A tryptophan on a beta strand marks this site, with an asparagine and an arginine just along the chain, a leucine-bearing helical stretch to one side and an acidic loop to the other. The target is a PilZ domain-containing protein from Desulfarculaceae, possibly a single domain of it, and the binder is an antibody Fv. All structures here are computed, and every statement about binding rests on a predicted score for the interface, not on a measurement.

Target: MGPERRAQIRDDADFAMELLVREAVSGKPLSTPCPAQVVNISRRGCCLALRRLDCGGFHLHRCLQSPQDYLLEFNLPLPGGGARLVTAELRWLNREPDDQDMPFRAGLALVKHPRP

Starting Fv: VH: QVQLPESGPRLVKPSETLSLTCSVSGESISSSGGTWTWIRQHPGKGLEWIGNIKYNGKTYYSPSLKTRLTISIDTSKNQFYLRLNSATAADTAVYYCARYVLFRPDDDDDSSNDVVWGQGTTVTVSS VL: DIVMTQSPLSLPVTPGEPASISCRSSQSLQDSDGNNFLDWYLQKPGQSPQLLIYLGSKRVSGVPDRFSGSGSGTYFTLKISRVEAEDVGVYYCMQTLHLPYTFGQGTKVEIK

This is the structural model for those sequences.
Amino acid sequence: MGPERRAQIRDDADFAMELLVREAVSGKPLSTPCPAQVVNISRRGCCLALRRLDCGGFHLHRCLQSPQDYLLEFNLPLPGGGARLVTAELRWLNREPDDQDMPFRAGLALVKHPRP
Amino acid sequence: QVQLPESGPRLVKPSETLSLTCSVSGESISSSGGTWTWIRQHPGKGLEWIGNIKYNGKTYYSPSLKTRLTISIDTSKNQFYLRLNSATAADTAVYYCARYVLFRPDDDDDSSNDVVWGQGTTVTVSS
Amino acid sequence: DIVMTQSPLSLPVTPGEPASISCRSSQSLQDSDGNNFLDWYLQKPGQSPQLLIYLGSKRVSGVPDRFSGSGSGTYFTLKISRVEAEDVGVYYCMQTLHLPYTFGQGTKVEIK
Repeated sequence: MGPERRAQIRDDADFAMELLVREAVSGKPLSTPCPAQVVNISRRGCCLALRRLDCGGFHLHRCLQSPQDYLLEFNLPLPGGGARLVTAELRWLNREPDDQDMPFRAGLALVKHPRP
Repeated sequence: QVQLPESGPRLVKPSETLSLTCSVSGESISSSGGTWTWIRQHPGKGLEWIGNIKYNGKTYYSPSLKTRLTISIDTSKNQFYLRLNSATAADTAVYYCARYVLFRPDDDDDSSNDVVWGQGTTVTVSS
Repeated sequence: DIVMTQSPLSLPVTPGEPASISCRSSQSLQDSDGNNFLDWYLQKPGQSPQLLIYLGSKRVSGVPDRFSGSGSGTYFTLKISRVEAEDVGVYYCMQTLHLPYTFGQGTKVEIK
């Protein structure tokens, strides 16, 4: 694996991707939408870049205490147009110290197939 | 459970290269979101961050060691490495590898899985 | 480099009584969103360090609730409400806001 190339393939959208936190059982939104960017995506999960740990009024550390109780959702733009709903659970948070625009990383595990 | 045993020579002669391996088990380096870190502890003293590497090969080095330091990763072996050239007696320490993540719940049974350290290996630089 | 200064460096304690350790940083550890990038570790005798508190005040799952972290900016405190024999060891604060990451000198907690 070359140091500058990743094995994962993704199509990055512009800044239009927005992350929403919902309560898993009720479906109730727990946040307003917050900006996010896909860093990578695979069959099992994805890594998002985030500006803040507070996502639309909801601090993401809270959902890590009970990951199954919260769903993270966003629409992933597709190369040919359209979008796919991605539904996932938060698995980890980390920080990139030299990324001043979106310093945070969130690892998500896909919970179910995206809806058409 | 995640484990990070360190291995390598315990005695290094001055001017030679200090080389250590961290072998990661219980999770995949390529998918965990971790920051793979080397830290050392000099005899009778506190902890010093040496540097770290991400799964994609991006590195960050302590400025005081940068000119002699290489950290590398082999995701196929689930290992990462420390090389410190031109060793001196000042490099004598216990060396730890660690996985840092800002937060990571333990899905199984280990509530301390946010930051995991190896057991440490003592390296002595002496004639 | 951000200098981290712990006080006291040695803390003899009586079991059942409270203990308090302070950590001061030469620069603010708070980012623009108010997150404090300050961790607390315990290194028990003969063991490697283990994380107790992250982001200044958040307890790692499984860490007993007698441990609490507080503070912001340049001054942080770790408190143990009732010290137990298993709490002996060296406590370190660590900042993870600015490279290079740096640790305090350590506070040795031991039973009187």

Numbering runs sequentially along each chain and follows no antibody scheme. Binder residues carry VH or VL; all others belong to the target.

At the outset, CDR-H3 pairs its backbone with Leu93 and reaches Leu64 and Pro67. CDR-H1 hydrogen-bonds to Asn94, CDR-H2 meets the loop from Glu96 to Asp98, and VL engages Arg52 and Arg95. Each step is made on the current lead, initially this Fv, and compared with it.

## Step 1: VH 33 and VL 54

VH Gly33Lys/VL Tyr54Phe changes a CDR-H1 glycine whose backbone bonds to Asn94 and a framework tyrosine with no steady contact. Computed binding goes down sharply. The lysine keeps the bond and lies against Trp92, and the phenylalanine meets His61, but VH Val101 loses Asn94. Crowding near Trp92 is plausible, though this pair cannot separate the changes.

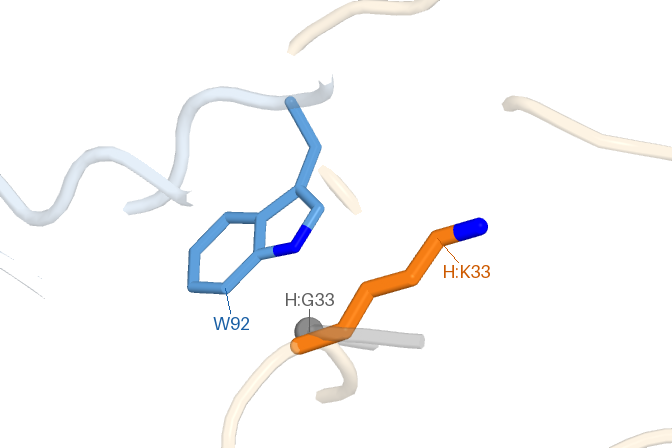
VH Gly33Lys beside Trp92, with the old side chain gray, the new one orange and target residues blue. In every panel, a dashed line is a polar contact in that particular model; the text counts only contacts that most of the models share.

## Step 2: VH 100

VH Tyr100Gln replaces a CDR-H3 residue that bonds to Asn94 through its backbone. The change is predicted to impair binding. Glutamine only grazes Asn94, and the bond is gone. The aromatic ring may help hold the loop's backbone in position.

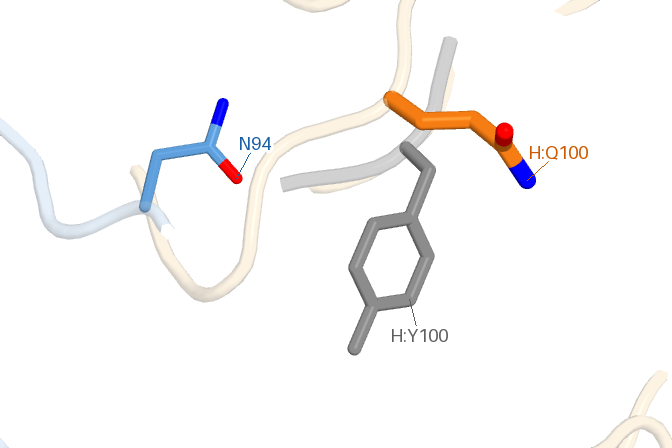
VH Tyr100Gln near Asn94.

## Step 3: VL 33

VL Asp33Gln removes the CDR-L1 acid that rests against Arg52 in a salt bridge. The variant is predicted to bind more weakly. Glutamine just brushes Arg51, Arg52 and Asp101, and the pose shifts. VH Tyr100 gains Arg95, but CDR-L3 loses its backbone bonds to that arginine. The charge pair probably helps anchor VL.

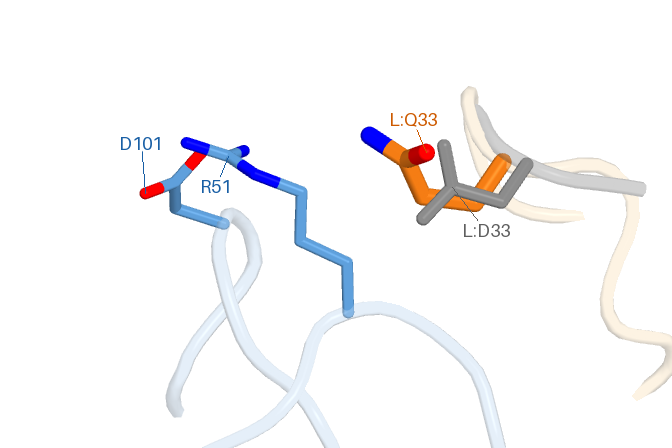
VL Asp33Gln near Arg51 and Asp101, with the old binder laid onto the new pose.

## Step 4: VH 33

VH Gly33Tyr, made alone, puts a ring on the glycine that bonds to Asn94. The result is far inferior by the score. Tyrosine keeps the bond and contacts Trp92, while VH Leu102 loses Phe104. A side chain here may displace neighbouring CDR-H3, or strain a backbone shape that glycine adopts easily.

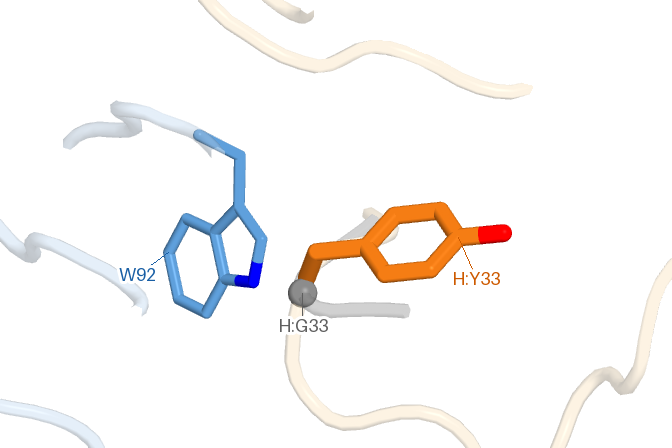
VH Gly33Tyr beside Trp92.

## Step 5: VH 60 and 107

In VH Tyr60His/Asp107Asn, the old CDR-H2 tyrosine bonds to Glu96 and Asp98 and lies against Pro97 and Asp98; the CDR-H3 aspartate has no steady partner. The pair is predicted to improve binding and becomes the current lead.

Histidine keeps the tyrosine's contacts except the bond to Glu96, and asparagine reaches Pro67. The pose shifts, bringing VH Lys58 against Asp98 and VH Pro105 against Cys63. A smaller polar ring may suit the acidic loop, and a neutral amide may sit more easily beside proline, but neither change can be credited alone.

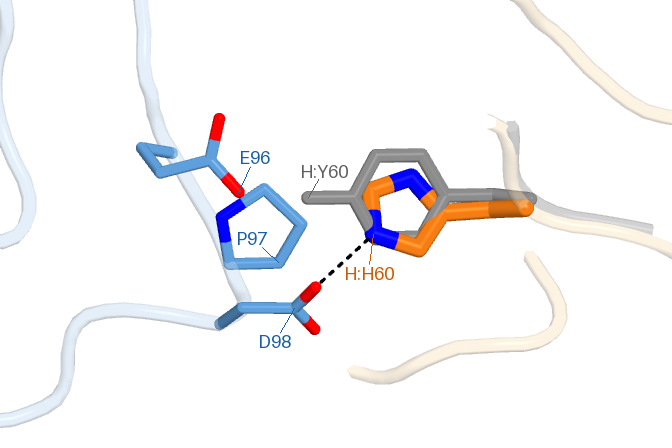
VH Tyr60His with Glu96, Pro97 and Asp98.

## Step 6: VH 106

VH Asp106Pro alters a CDR-H3 residue that only skims Leu64. Computed binding is essentially unchanged, and the current lead stays. Proline finds no steady partner, and VH Pro105 loses Cys63. The aspartate seems to contribute little that proline could take away.

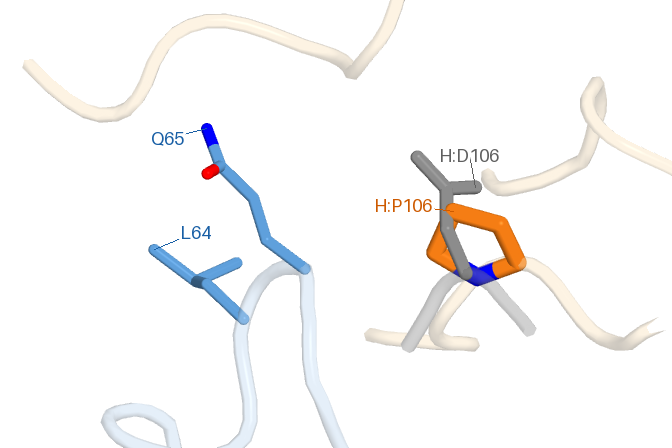
VH Asp106Pro near Leu64 and Gln65.

## Step 7: VH 32 and 111

VH Ser32Gly/Ser111Leu changes a CDR-H1 serine in faint contact with Trp92 and a CDR-H3 serine with no steady contact. Computed binding goes down. Glycine remains at the fringe of Trp92, leucine engages nothing, and VH Pro105 loses Cys63. These small differences do not explain the drop.

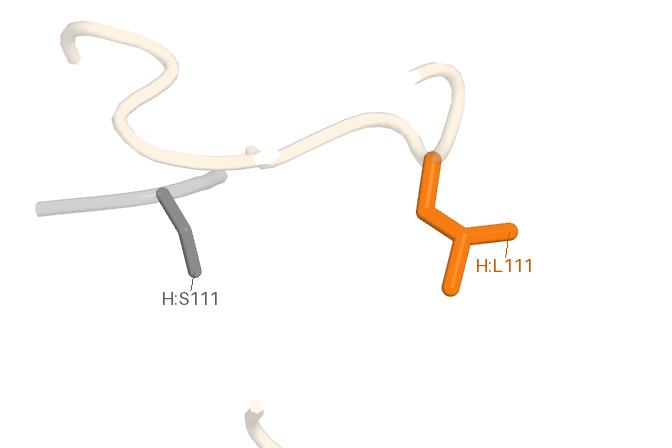
VH Ser111Leu, with the old binder laid onto the new pose and no target residue close enough to draw.

## Step 8: VH 33 and 111

VH Gly33Asn/Ser111Leu combines the same change at the unengaged serine with an amide at the glycine bonded to Asn94. This design is predicted to bind much more weakly. Asparagine keeps the bond and meets Trp92, but VH Leu102 loses Phe104, VH Pro105 loses Cys63 and VL Tyr54 loses His61. As with lysine and tyrosine at VH 33, contact with Trp92 comes with losses elsewhere.

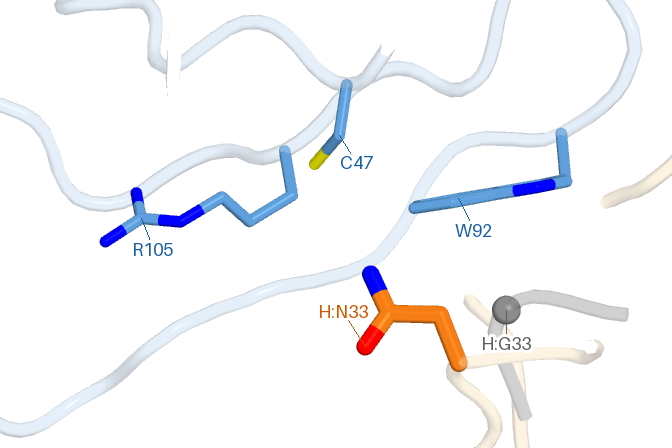
VH Gly33Asn with Cys47, Trp92 and Arg105.

## Step 9: VH 111

VH Ser111Leu now stands alone, at a serine with no steady partner. The variant is level with the current lead by the score and is not kept. Leucine again makes no lasting contact, although VH Phe103 gains Leu60. This points to VH Ser32Gly and VH Gly33Asn as the likely costs in steps 7 and 8. The extra glycine at VH 32 may loosen CDR-H1.

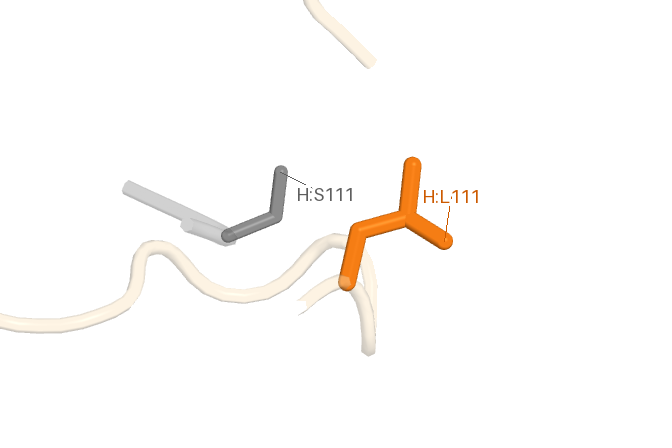
VH Ser111Leu, with the old binder laid onto the new pose and no target residue within drawing range.

## Step 10: VH 106

VH Asp106Ser revisits the aspartate at the edge of Leu64. Computed binding goes up, and this becomes the current lead.

Serine forms a main-chain hydrogen bond with the backbone of Leu64, and VH Phe103 gains Leu60. In exchange, VH Leu102 loses packing with Asn94 and Phe104, and VH Arg104 with Trp92. A small neutral residue probably lets the loop settle against the helix. Proline is neutral too, but is rigid and has no backbone NH to donate.

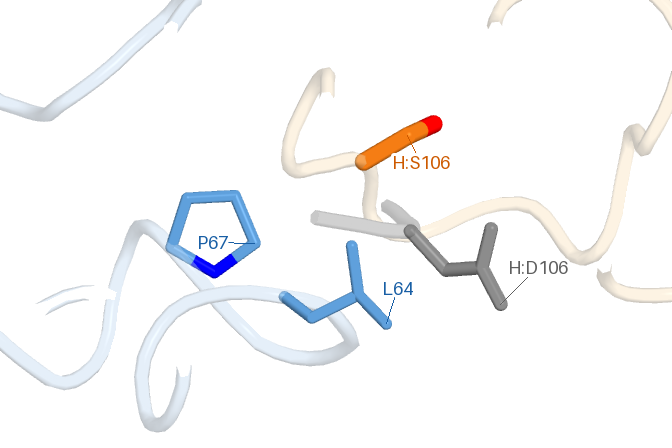
VH Asp106Ser beside Leu64 and Pro67.

## Step 11: VH 106 and VL 33

VH Ser106Asp/VL Asp33Asn reverts the serine bonded to Leu64 and neutralizes the acid paired with Arg52. Together they are predicted to impair binding severely. The restored aspartate has no steady contact. In a shifted pose, the asparagine touches Arg51 and bonds to Arg52 and the backbone of Asp101, but the salt bridge is gone. Both changes probably cost something, in line with steps 3 and 10.

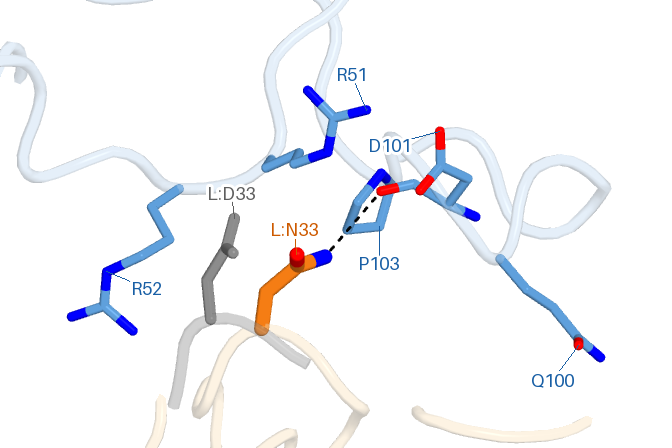
VL Asp33Asn with Arg51, Arg52, Gln100, Asp101 and Pro103, the old binder laid onto the new pose.

## Step 12: VH 101

VH Val101His replaces the CDR-H3 valine that rests against Asn94. Computed binding falls steeply. Histidine contacts Trp92 instead, even as VH Leu102 regains Asn94 and Phe104 and VH Arg104 regains Trp92. The contact changes alone do not account for the loss; a compact, branched residue may better support the backbone pairing next door.

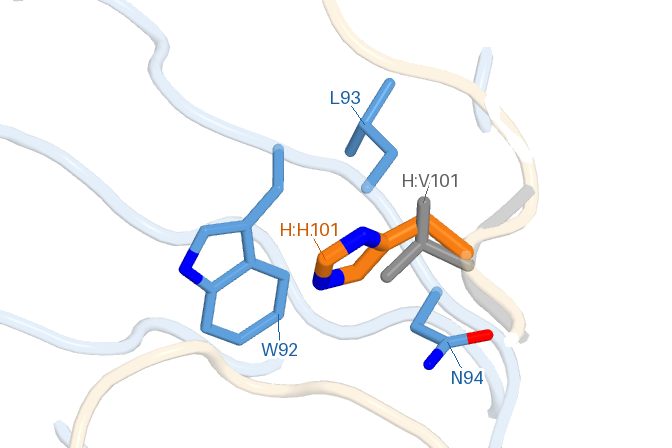
VH Val101His with Trp92, Leu93 and Asn94.

## Step 13: VL 97

VL Leu97Phe enlarges a CDR-L3 residue whose backbone bonds to Arg95. Predicted binding holds about steady, and the change is not adopted. Phenylalanine keeps the bond and adds packing against Arg95, while VH Lys58 loses packing with Glu96 and Asp98. Gain and loss may cancel.

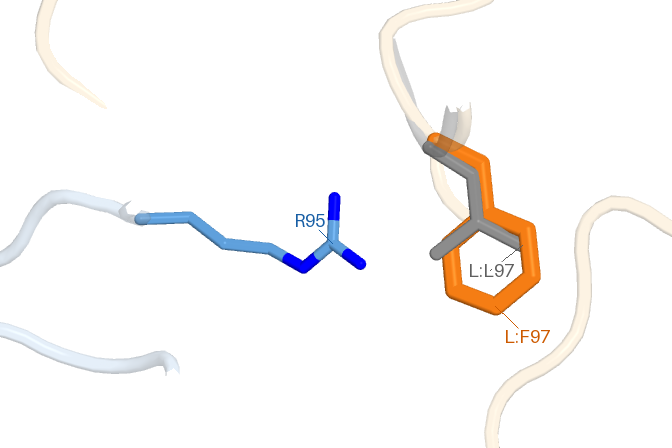
VL Leu97Phe beside Arg95.

## Step 14: VH 60

VH His60Met replaces the ring that lies against Pro97 and Asp98 and bonds to the latter. The variant is markedly inferior by the score. Methionine keeps only the packing with Asp98, and a new backbone bond from VH Leu102 to Asn94 does not compensate. Histidine and tyrosine both offer a flat face to the proline and a donor to the acid, which likely explains why they suit this loop better.

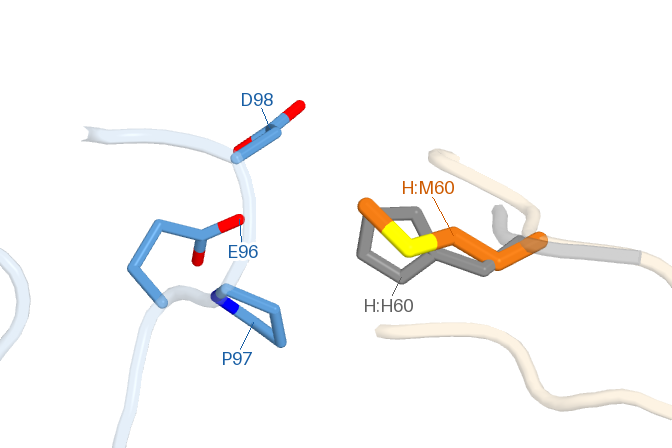
VH His60Met with Glu96, Pro97 and Asp98.

## Step 15: VH 104 and 106

VH Arg104Ser/Ser106Asn changes an arginine loosely touching Leu64, Arg91 and Trp92, along with the serine bonded to Leu64. The pair is predicted to bind far more weakly. The new serine bonds to the backbone of Arg91, but asparagine merely brushes Leu64 and Pro67. VH Phe103 loses Leu60, and VH Pro105 loses Cys63 and Leu90. The loop appears to ease off the hydrophobic patch, and either change could be responsible.

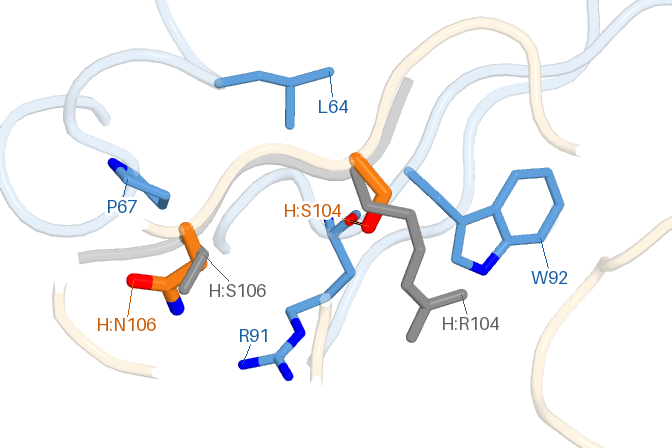
VH Arg104Ser/Ser106Asn with Leu64, Pro67, Arg91 and Trp92.

## Step 16: VH 103

VH Phe103Thr shrinks the CDR-H3 residue that sits among Leu60, His61, Leu64 and Leu93 and pairs with the Leu93 backbone. Computed binding goes down heavily. Threonine preserves the pairing but packs only with Leu64, and VH Pro105 loses Cys63 and Leu90. The ring probably fills a hydrophobic hollow that threonine leaves largely empty.

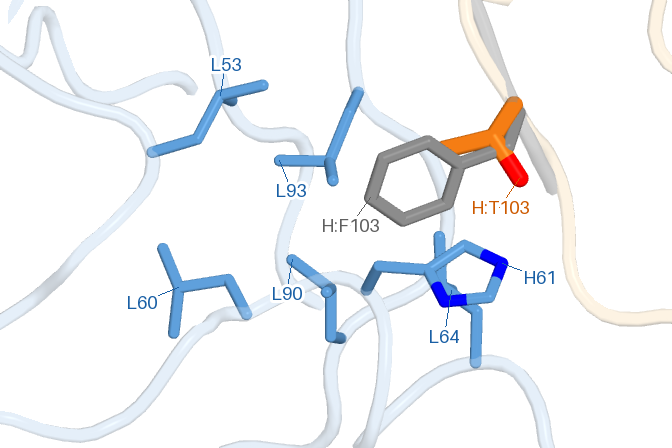
VH Phe103Thr with Leu53, Leu60, His61, Leu64, Leu90 and Leu93.

## Step 17: VH 28 and VL 58

VH Ser28Gln/VL Lys58Thr changes a CDR-H1 serine with no steady contact and a CDR-L2 lysine lying against His61. The changes are predicted to impair binding greatly. Glutamine stays unengaged, and threonine only grazes Leu64. VL Tyr54 loses its bond to His61, VH Ser106 its bond to Leu64, and VH Phe103 its contact with Leu60. Shortening the lysine is the likelier cause, though it is not isolated.

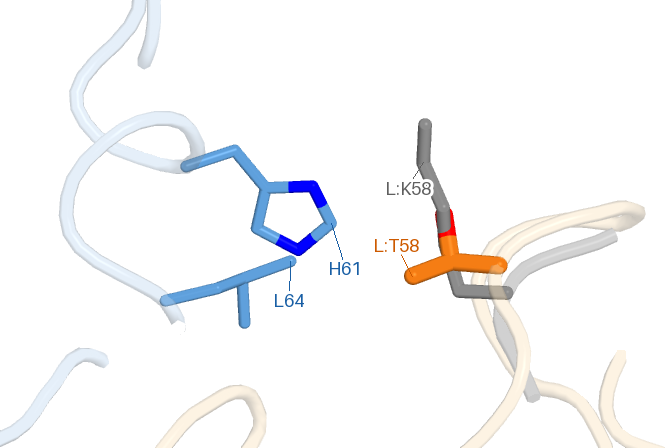
VL Lys58Thr near His61 and Leu64.

## The resulting design

The best design is the lead from step 10, carrying VH Tyr60His/Asp106Ser/Asp107Asn. It is predicted to bind far more tightly than the starting Fv, and its interface is modelled with confidence.

Final Fv: VH: QVQLPESGPRLVKPSETLSLTCSVSGESISSSGGTWTWIRQHPGKGLEWIGNIKYNGKTHYSPSLKTRLTISIDTSKNQFYLRLNSATAADTAVYYCARYVLFRPSNDDDSSNDVVWGQGTTVTVSS VL: DIVMTQSPLSLPVTPGEPASISCRSSQSLQDSDGNNFLDWYLQKPGQSPQLLIYLGSKRVSGVPDRFSGSGSGTYFTLKISRVEAEDVGVYYCMQTLHLPYTFGQGTKVEIK

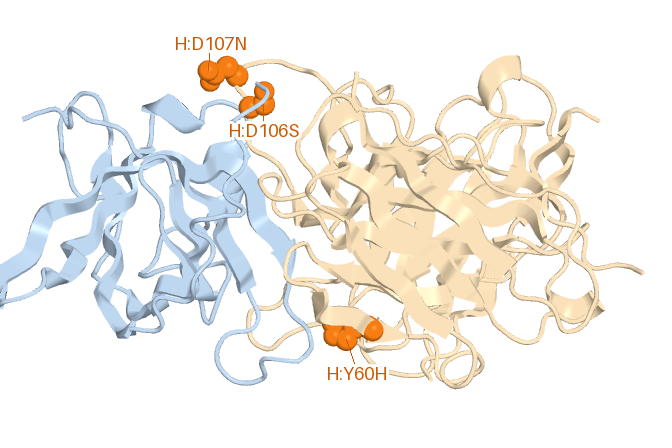
The whole final complex, target pale blue and binder pale orange, with side chains that differ from the start as orange spheres.

## What this target wants

The predictions favor a CDR-H3 that pairs with the Leu93 backbone through VH Leu102 and VH Phe103 while covering the hydrophobic patch around Leu60 and Leu64. That calls for a large nonpolar ring at VH 103, with VH Pro105 alongside. Serine does best of the residues tried at VH 106, and VH Asn107 ends up bonded to Gln68.

Around Asn94, they favor keeping VH Gly33, VH Tyr100 and the compact VH Val101. The acidic loop suits a hydrogen-bonding ring at VH 60, with VH Lys54 and VH Lys58 supplying salt bridges. Arg52 prefers an acid at VL 33, Arg95 takes backbone bonds from CDR-L3, and VL Tyr54 and VL Lys58 are worth keeping against His61. The changes tried at VH 111 and VL 97 make little difference.

The computed results argue against adding bulk toward Trp92 from VH 33 or VH 101, neutralizing VL Asp33, or removing the rings at VH 60 and VH 103. A new contact is no sign of progress when the surrounding ones loosen.